The target was a C1q domain-containing protein from oysters (Ostreidae).

Target sequence, possibly a single domain: MKGELTDLSKGIGFTATVSSTSSTWNSGTLVFNVVITNVGNGYNPSTGVFTAPTAGKYVFFVNVQAYSTQTIYVDVVLNGVTKVRTMAYSYSGSDEHDSGPNLAVLTVQKEDKVWVKHYSGTGYYTNGPLTTFSGFLI

Starting minibinder sequence: MKEEIQKKLYALAAKMNEIQDKVQKGLEEAIKKGDKKKLKKFKKKQKIVMIIFIIIIILLSALSRLN

Predicted complex (target, then binder):
């Protein structure tokens, strides 16, 4: 409904994570298929792509989790152009896990697309909020 | 004056992105060399940068509500 869309400026934002049935990630786009919140309906959990419902300054946050000798590097991209990268790396031995958070404040136009792209490595991730992708309009 | 403060905070956020990129490159180098000491150093820097970013975001959010 148009009226519901006109209230989007009060809470546009999403948080998504990955399901426990995913064991490895090997595609170009990391699809965070478990939606925690999706106000403004800009995030598509089938594609992993956020399409901005309105122009503005947005915060985007990504965290990836690595466990036991795993490495994962990912990029947050705007229209395919890398803006920030993060990684997680867990050494063998006494280290059990590592988190790789990063964020960016980006100027985004209406209909711009933001997603998380695989850069290197094959990560191990778990169900729930350990490997997450979020964004919101300031 | 509100608009001037917002402008400075966005510029600071952009500067923090630049610093985060350098921290990220330090992390990548430490992993490549297997240098656990350097890795721990840059993870600490990453936390500090993230805290500063969060403070900037809180200030920007507060200012956007003052109208």
């Amino acid at each position: 409904m148009k009226g519901e869309l006109t209230d989007l400026s009060k809470g546009i934002g999403f948080t998504a994570t990955v399901s426990s049935t995913s064991s490895t990630w090997n595609s170009g786009t990391l699809v965070f298929n478990v939606v925690i919140t999706n106000v403004g309906n800009g995030y598509n959990p089938s594609t992993g792509v956020f399409t901005a419902p309105t122009a503005g300054k947005y915060v985007f946050f990504v965290n990836v989790q690595a466990y036991s000798t795993q490495t994962i590097y990912v990029d947050v991209v705007l229209n395919g152009v890398t803006k920030v990268r993060t990684m997680a790396y867990s050494y063998s031995g006494s280290d059990e896990h590592d988190s790789g958070p990063n964020l960016a404040v980006l100027t985004v136009q209406k209909e711009d697309k933001v997603w998380v792209k695989h850069y290197s490595g094959t990560g191990y991730y778990t169900n729930g909020p350990l490997t997450t992708f979020s964004g919101f309009l300031i | 004056m509100k608009e001037e403060i917002q402008k400075k905070l966005y510029a600071l956020a952009a500067k923090m992105n630049e610093i985060q990129d350098k921290v990220q490159k330090g992390l990548e180098e430490a992993i490549k060399k297997g240098d656990k000491k350097k890795l721990k150093k840059f993870k600490k820097k990453q936390k500090i940068v993230m805290i500063i970013f969060i403070i900037i975001i809180i200030l920007l959010s507060a200012l956007s509500r003052l109208n």

All structures and outcomes below were computed, so each statement about binding is a prediction from a modeled interface and not a measurement.

In trial 1, K36R+F53M was predicted to be neutral, and the starting design remained the parent sequence. Both binder positions lie in helix 2. Arginine lay against target Y91 as lysine had, and methionine took over the contact of phenylalanine with target L103. Each replacement preserved the general character of the side chain, which may explain the tolerance.

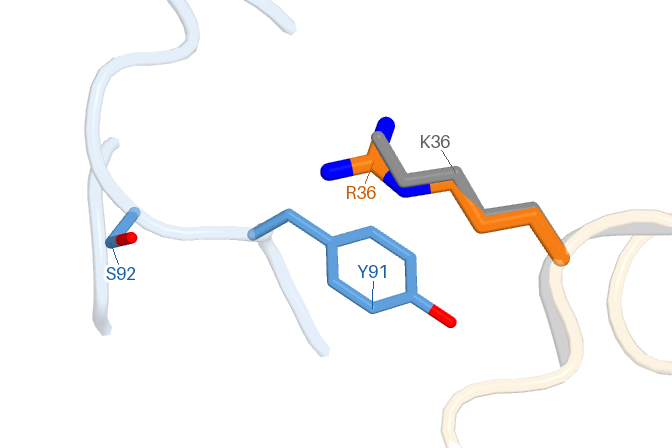
Binder K36R beside target Y91 and S92, with the old side chain in gray, the new one in orange and target residues in blue. Throughout, dashed lines are the polar contacts of just the one model drawn; some don't hold up in repeat predictions, and the text doesn't count them.

Predicted affinity fell sharply with A13K+D35E in trial 2. Binder A13, in helix 1, had rested on target V105, while the loop residue D35 only grazed target Y91. The variant could not be placed reliably on the target. A long, charged lysine may fit poorly where a methyl group met a valine, but the two replacements were not separated.

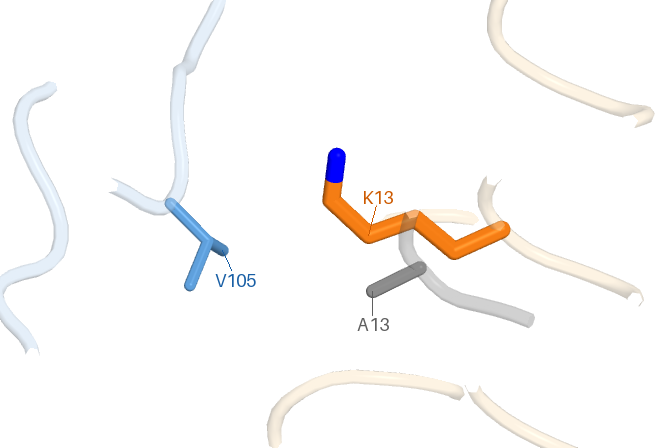
Binder A13K near target V105.

Trial 3 introduced Y10D+Q24R into helix 1 and ranked lower. Binder Y10 had packed against target K57 and V105; aspartate formed a salt bridge with K57 but gave up that packing. The new arginine, like the glutamine before it, lay against target R85, now bringing like charges together. Contacts with target N102, Y91 and L103 were lost elsewhere. This trial alone could not apportion the decline.

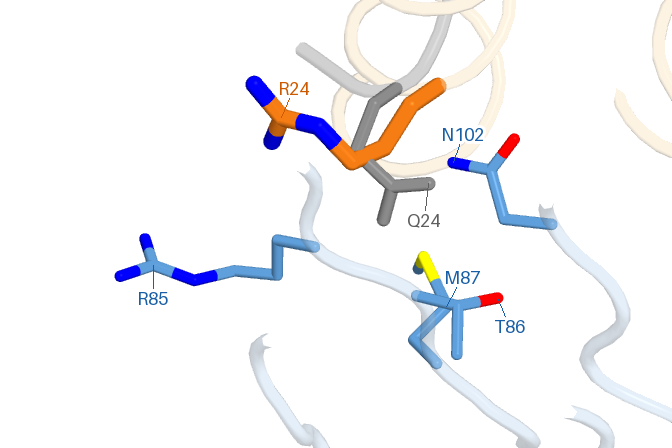
Binder Q24R with target R85, T86, M87 and N102.

Y10F, in trial 4, was predicted to be deleterious. Phenylalanine still covered target K57 and V105, so the contacts did not explain the result. The tyrosine hydroxyl may suit the partly polar surroundings of the target lysine.

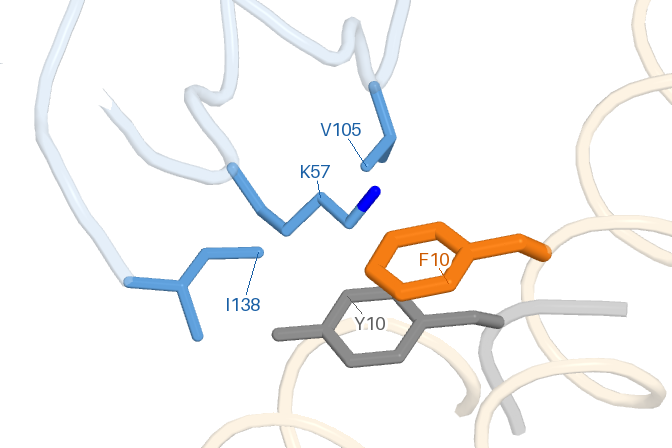
Binder Y10F with target K57, V105 and I138.

The L27V+G34I variant of trial 5 was predicted to bind worse. In helix 1, valine retained the contact that leucine had made with target M87. In the loop, glycine had brushed target Y91, whereas isoleucine found no stable partner. Either shorter reach at position 27 or lost backbone freedom at position 34 could have been responsible.

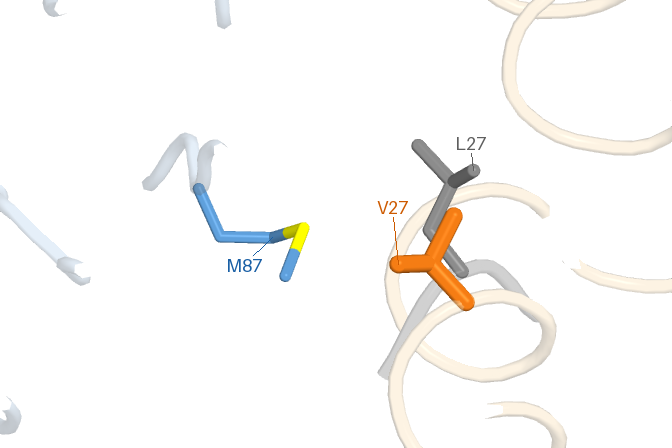
Binder L27V next to target M87.

Trial 6 tested Q24R alone, and predicted affinity rose. Glutamine had packed only on target R85, whereas arginine extended across R85, T86 and M87. Binder F53 also gained contact with target A104 and V105, although binder Q20 and L27 stopped packing on target N102 and M87, respectively. Broader coverage of the strand apparently outweighed the nearby like charge, which pointed to Y10D as the liability in trial 3. This variant became the parent sequence.

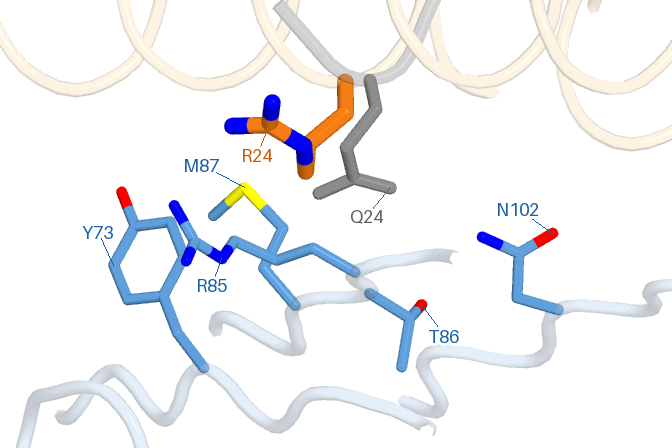
Binder Q24R among target Y73, R85, T86, M87 and N102.

With N17F, trial 7 ranked far lower. Binder N17, in helix 1, had been hydrogen-bonded to the backbone of target L103, and the variant had no reliable bound arrangement. Phenylalanine cannot make that bond, and its ring may also have been too bulky so close to the strand.

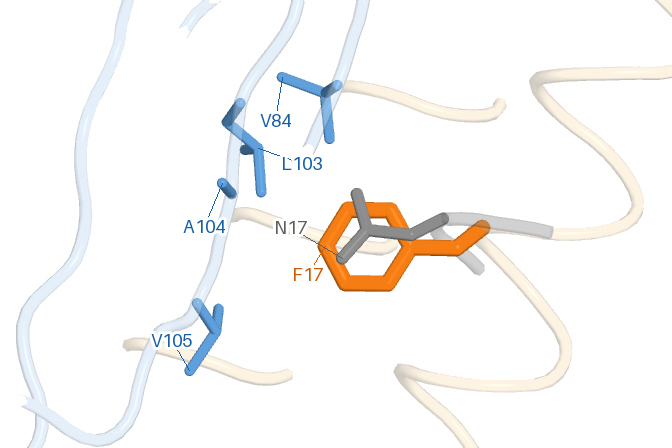
Binder N17F near target V84, L103, A104 and V105.

Q46R, in trial 8, was expected to enhance affinity. Glutamine at this helix 2 position had scarcely reached target P101. Arginine packed against that proline, formed a salt bridge with target D98 and hydrogen-bonded to the backbone of target M87 and S99. Its long side chain and guanidinium group appeared well matched to an acid flanked by backbone carbonyls. Binder L27 regained target M87 and binder K43 bonded to the backbone of target Y89, while binder Q20 lost its hydrogen bond to target N102. Q46R joined Q24R in the parent sequence.

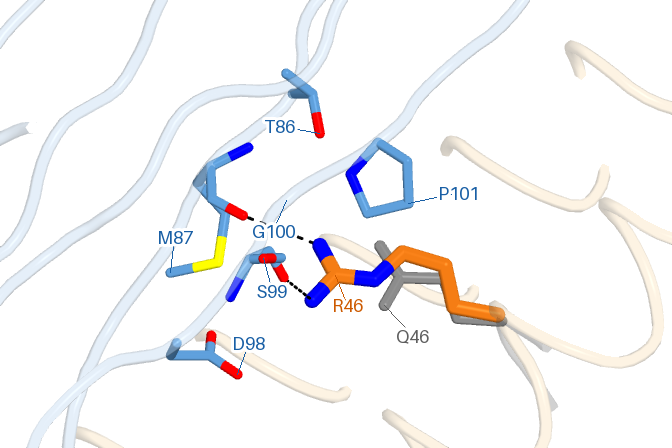
Binder Q46R with target T86, M87, D98, S99, G100 and P101.

Predicted affinity declined in trial 9, with F42Y+M50F in helix 2. Neither residue at position 42 engaged the target consistently. Phenylalanine at position 50 met the same target residues as methionine: F61, P101, N102 and L103. However, binder R46 lost target P101 and binder I57 lost target F136, while new contacts formed at target I138 and N102. The rigid ring may have shifted the helix, although its effect was not isolated.

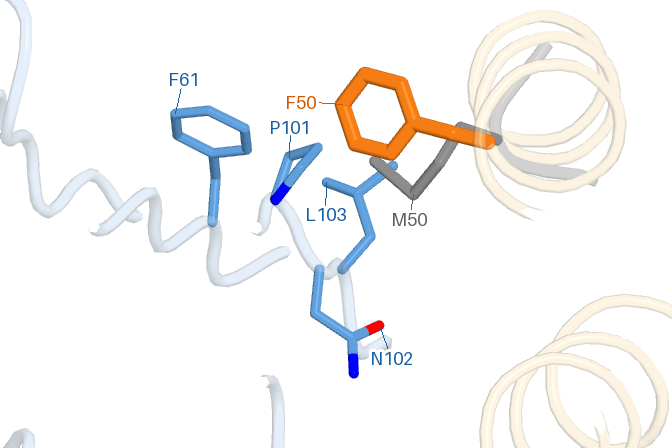
Binder M50F against target F61, P101, N102 and L103.

Trial 10, K43S+F53L, ranked about level with the parent sequence. Serine gave up the lysine's salt bridge to target D98 but still offered a hydrogen bond to target Y89. Leucine kept contact with target L103 and lost A104, while helix 1 gained packing on target A104, T86 and M87. These gains, or the pairing of binder R46 with target D98, may have cushioned the losses. Neither replacement was retained.

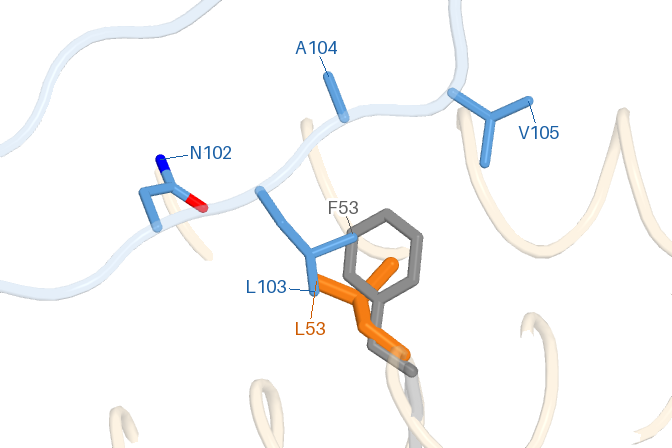
Binder F53L with target N102, L103, A104 and V105.

In trial 11, M1S left predicted affinity essentially unchanged and was not adopted. Neither side chain at the binder's N-terminus made a lasting contact with the target.

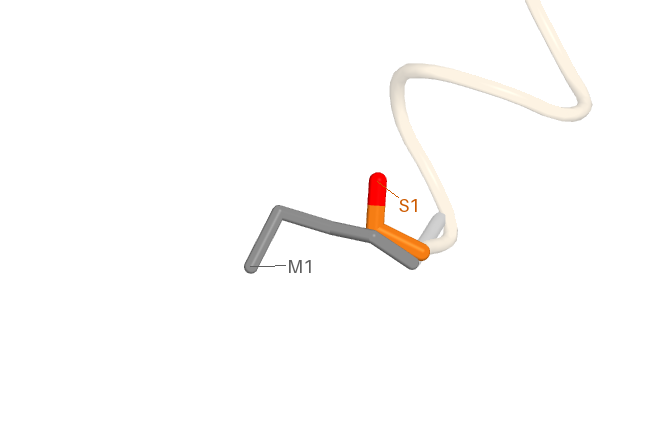
Binder M1S, with no target residue close enough to be drawn.

R24M was expected to reduce affinity in trial 12. Methionine removed the like-charge pairing but packed only on target T86, where arginine had covered target R85 and M87. The hydrogen bond from binder E28 to target Y73 also disappeared. Since both glutamine and methionine ranked below arginine, reach along this strand seemed to matter more than avoiding positive charge.

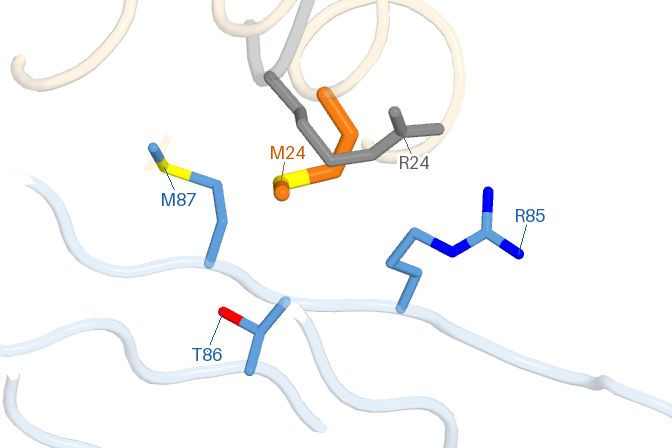
Binder R24M with target R85, T86 and M87.

Trial 13, K36L, was predicted to be neutral and was not carried forward. Leucine leaned on target Y91 just as lysine, and earlier arginine, had done. The contact probably relied on the hydrocarbon portion of these side chains and not on charge.

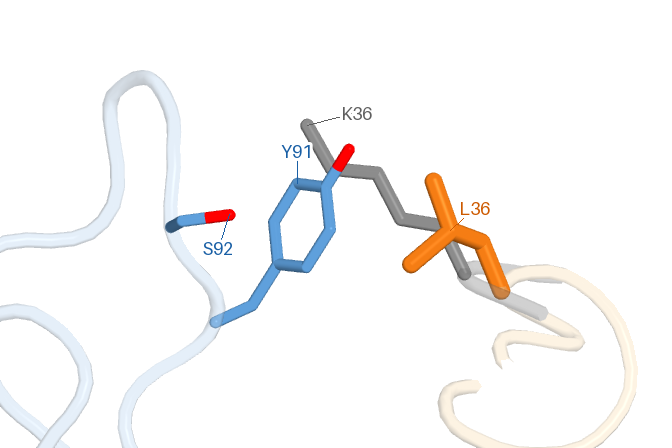
Binder K36L beside target Y91 and S92.

The L60Y variant in trial 14 was predicted to bind far worse. Tyrosine, late in helix 2, still touched target I138 as leucine had. Binder Y10 gained a hydrogen bond to target T107, but binder S64 lost target I138 and the distant bond between binder E28 and target Y73 broke. The larger ring may have displaced the binder, though these changes did not clearly account for so large a decline.

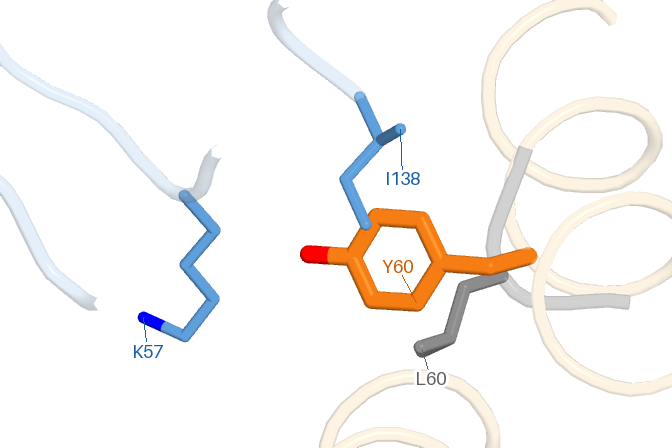
Binder L60Y with target K57 and I138.

Predicted affinity also dropped steeply with E28P in trial 15. Glutamate had both packed on and hydrogen-bonded to target Y73, which proline hardly reached. Lacking a backbone amide hydrogen, proline probably disturbed helix 1 as well.

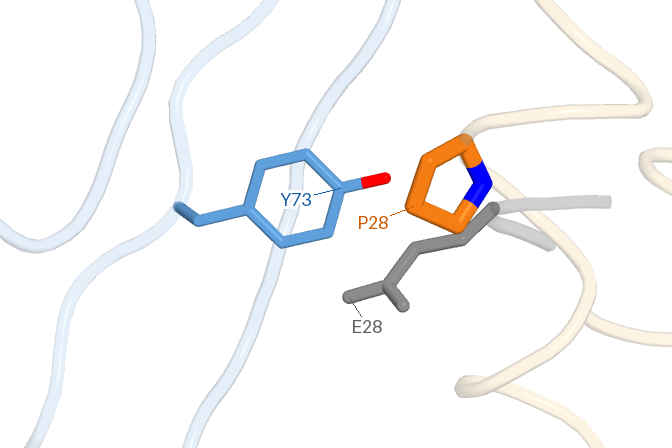
Binder E28P near target Y73, with the old binder laid onto the new pose.

Trial 16 combined I31E+L39Y and ranked about the same as the parent sequence, which was kept. In helix 1, glutamate retained isoleucine's contact with target Y89, added T71 and M87, and hydrogen-bonded to Y73. In helix 2, tyrosine retained leucine's contacts with target Y89 and Y91, added M87, and bonded to D98 and the Y89 backbone. Meanwhile, binder E28 and K43 lost their bonds to target Y73 and Y89, and binder R24 lost target M87. Despite further gains elsewhere, the new interactions seemed largely to substitute for existing ones.

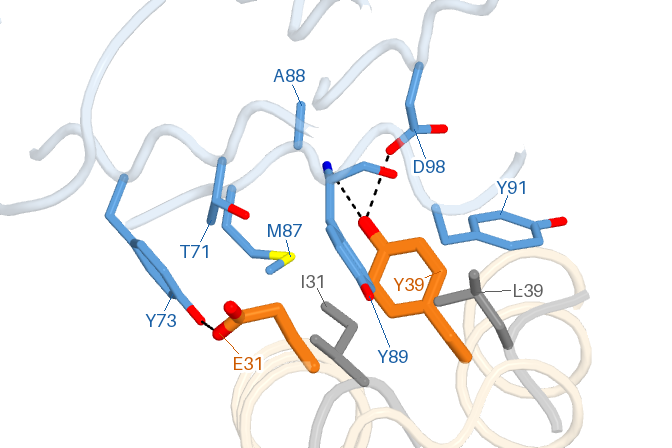
Binder I31E+L39Y with target T71, Y73, M87, Y89, Y91 and D98.

In trial 17, L39I+I54T in helix 2 was predicted to be beneficial, and both replacements were retained. Leucine had packed on target Y89 and Y91, whereas isoleucine only skimmed Y89. Position 54 remained in marginal contact with target L103. Binder R24 gained target T86, and binder I57 lost target F136. The contacts did not explain the improvement, and neither replacement could be credited separately.

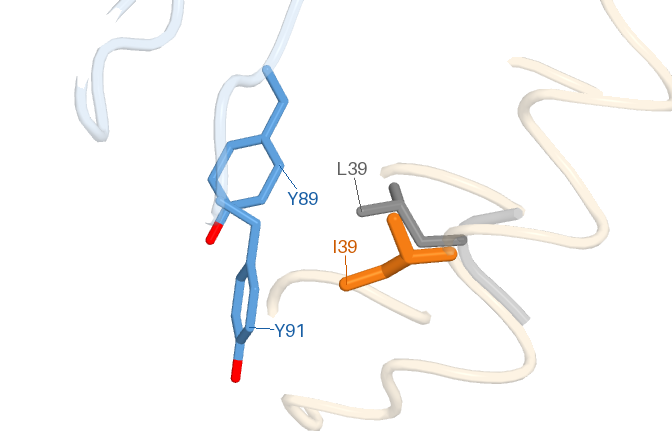
Binder L39I near target Y89 and Y91.

The best design overall carried Q24R+L39I+Q46R+I54T. It had a confidently modeled interface and was predicted to bind far better than the starting design.

Final sequence: MKEEIQKKLYALAAKMNEIQDKVRKGLEEAIKKGDKKKIKKFKKKRKIVMIIFTIIIILLSALSRLN

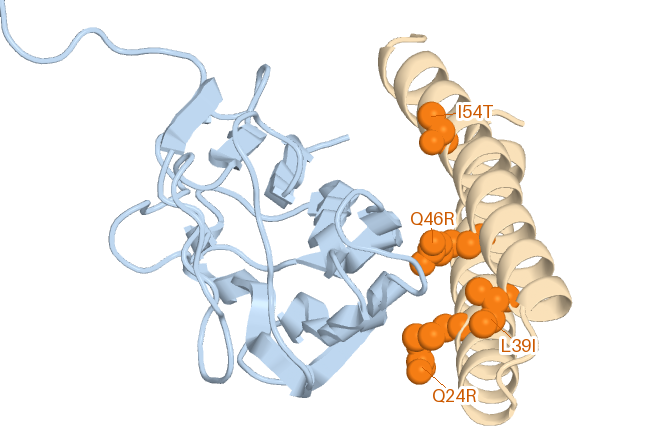
The final complex, with the target in pale blue, the binder in pale orange and the side chains that differ from the start as orange spheres.

For this target, the predictions favored arginine at two binder positions: 46, to reach target D98 and the backbone of M87 and S99, and 24, to lie along target R85, T86 and M87. They also favored keeping polar partners for the target L103 backbone and Y73, supplied by binder N17 and E28. Nonpolar contact came from binder M50, F53, I57 and L60 across target V59, F61, L103 and I138, and from binder L27 and I31 on target M87 and Y89. Near target K57 and V105, tyrosine was preferred at binder position 10, and alanine remained the safer choice at 13. Binder positions 1 and 36 were permissive, as were 43 and 53 in the combinations tested.

The predictions argued against aromatic rings at binder positions 17 and 60, proline at 28 and, less certainly, lysine at 13, valine at 27 and phenylalanine at 50. Added contacts did not reliably raise predicted affinity, particularly when they duplicated interactions that neighboring residues already supplied.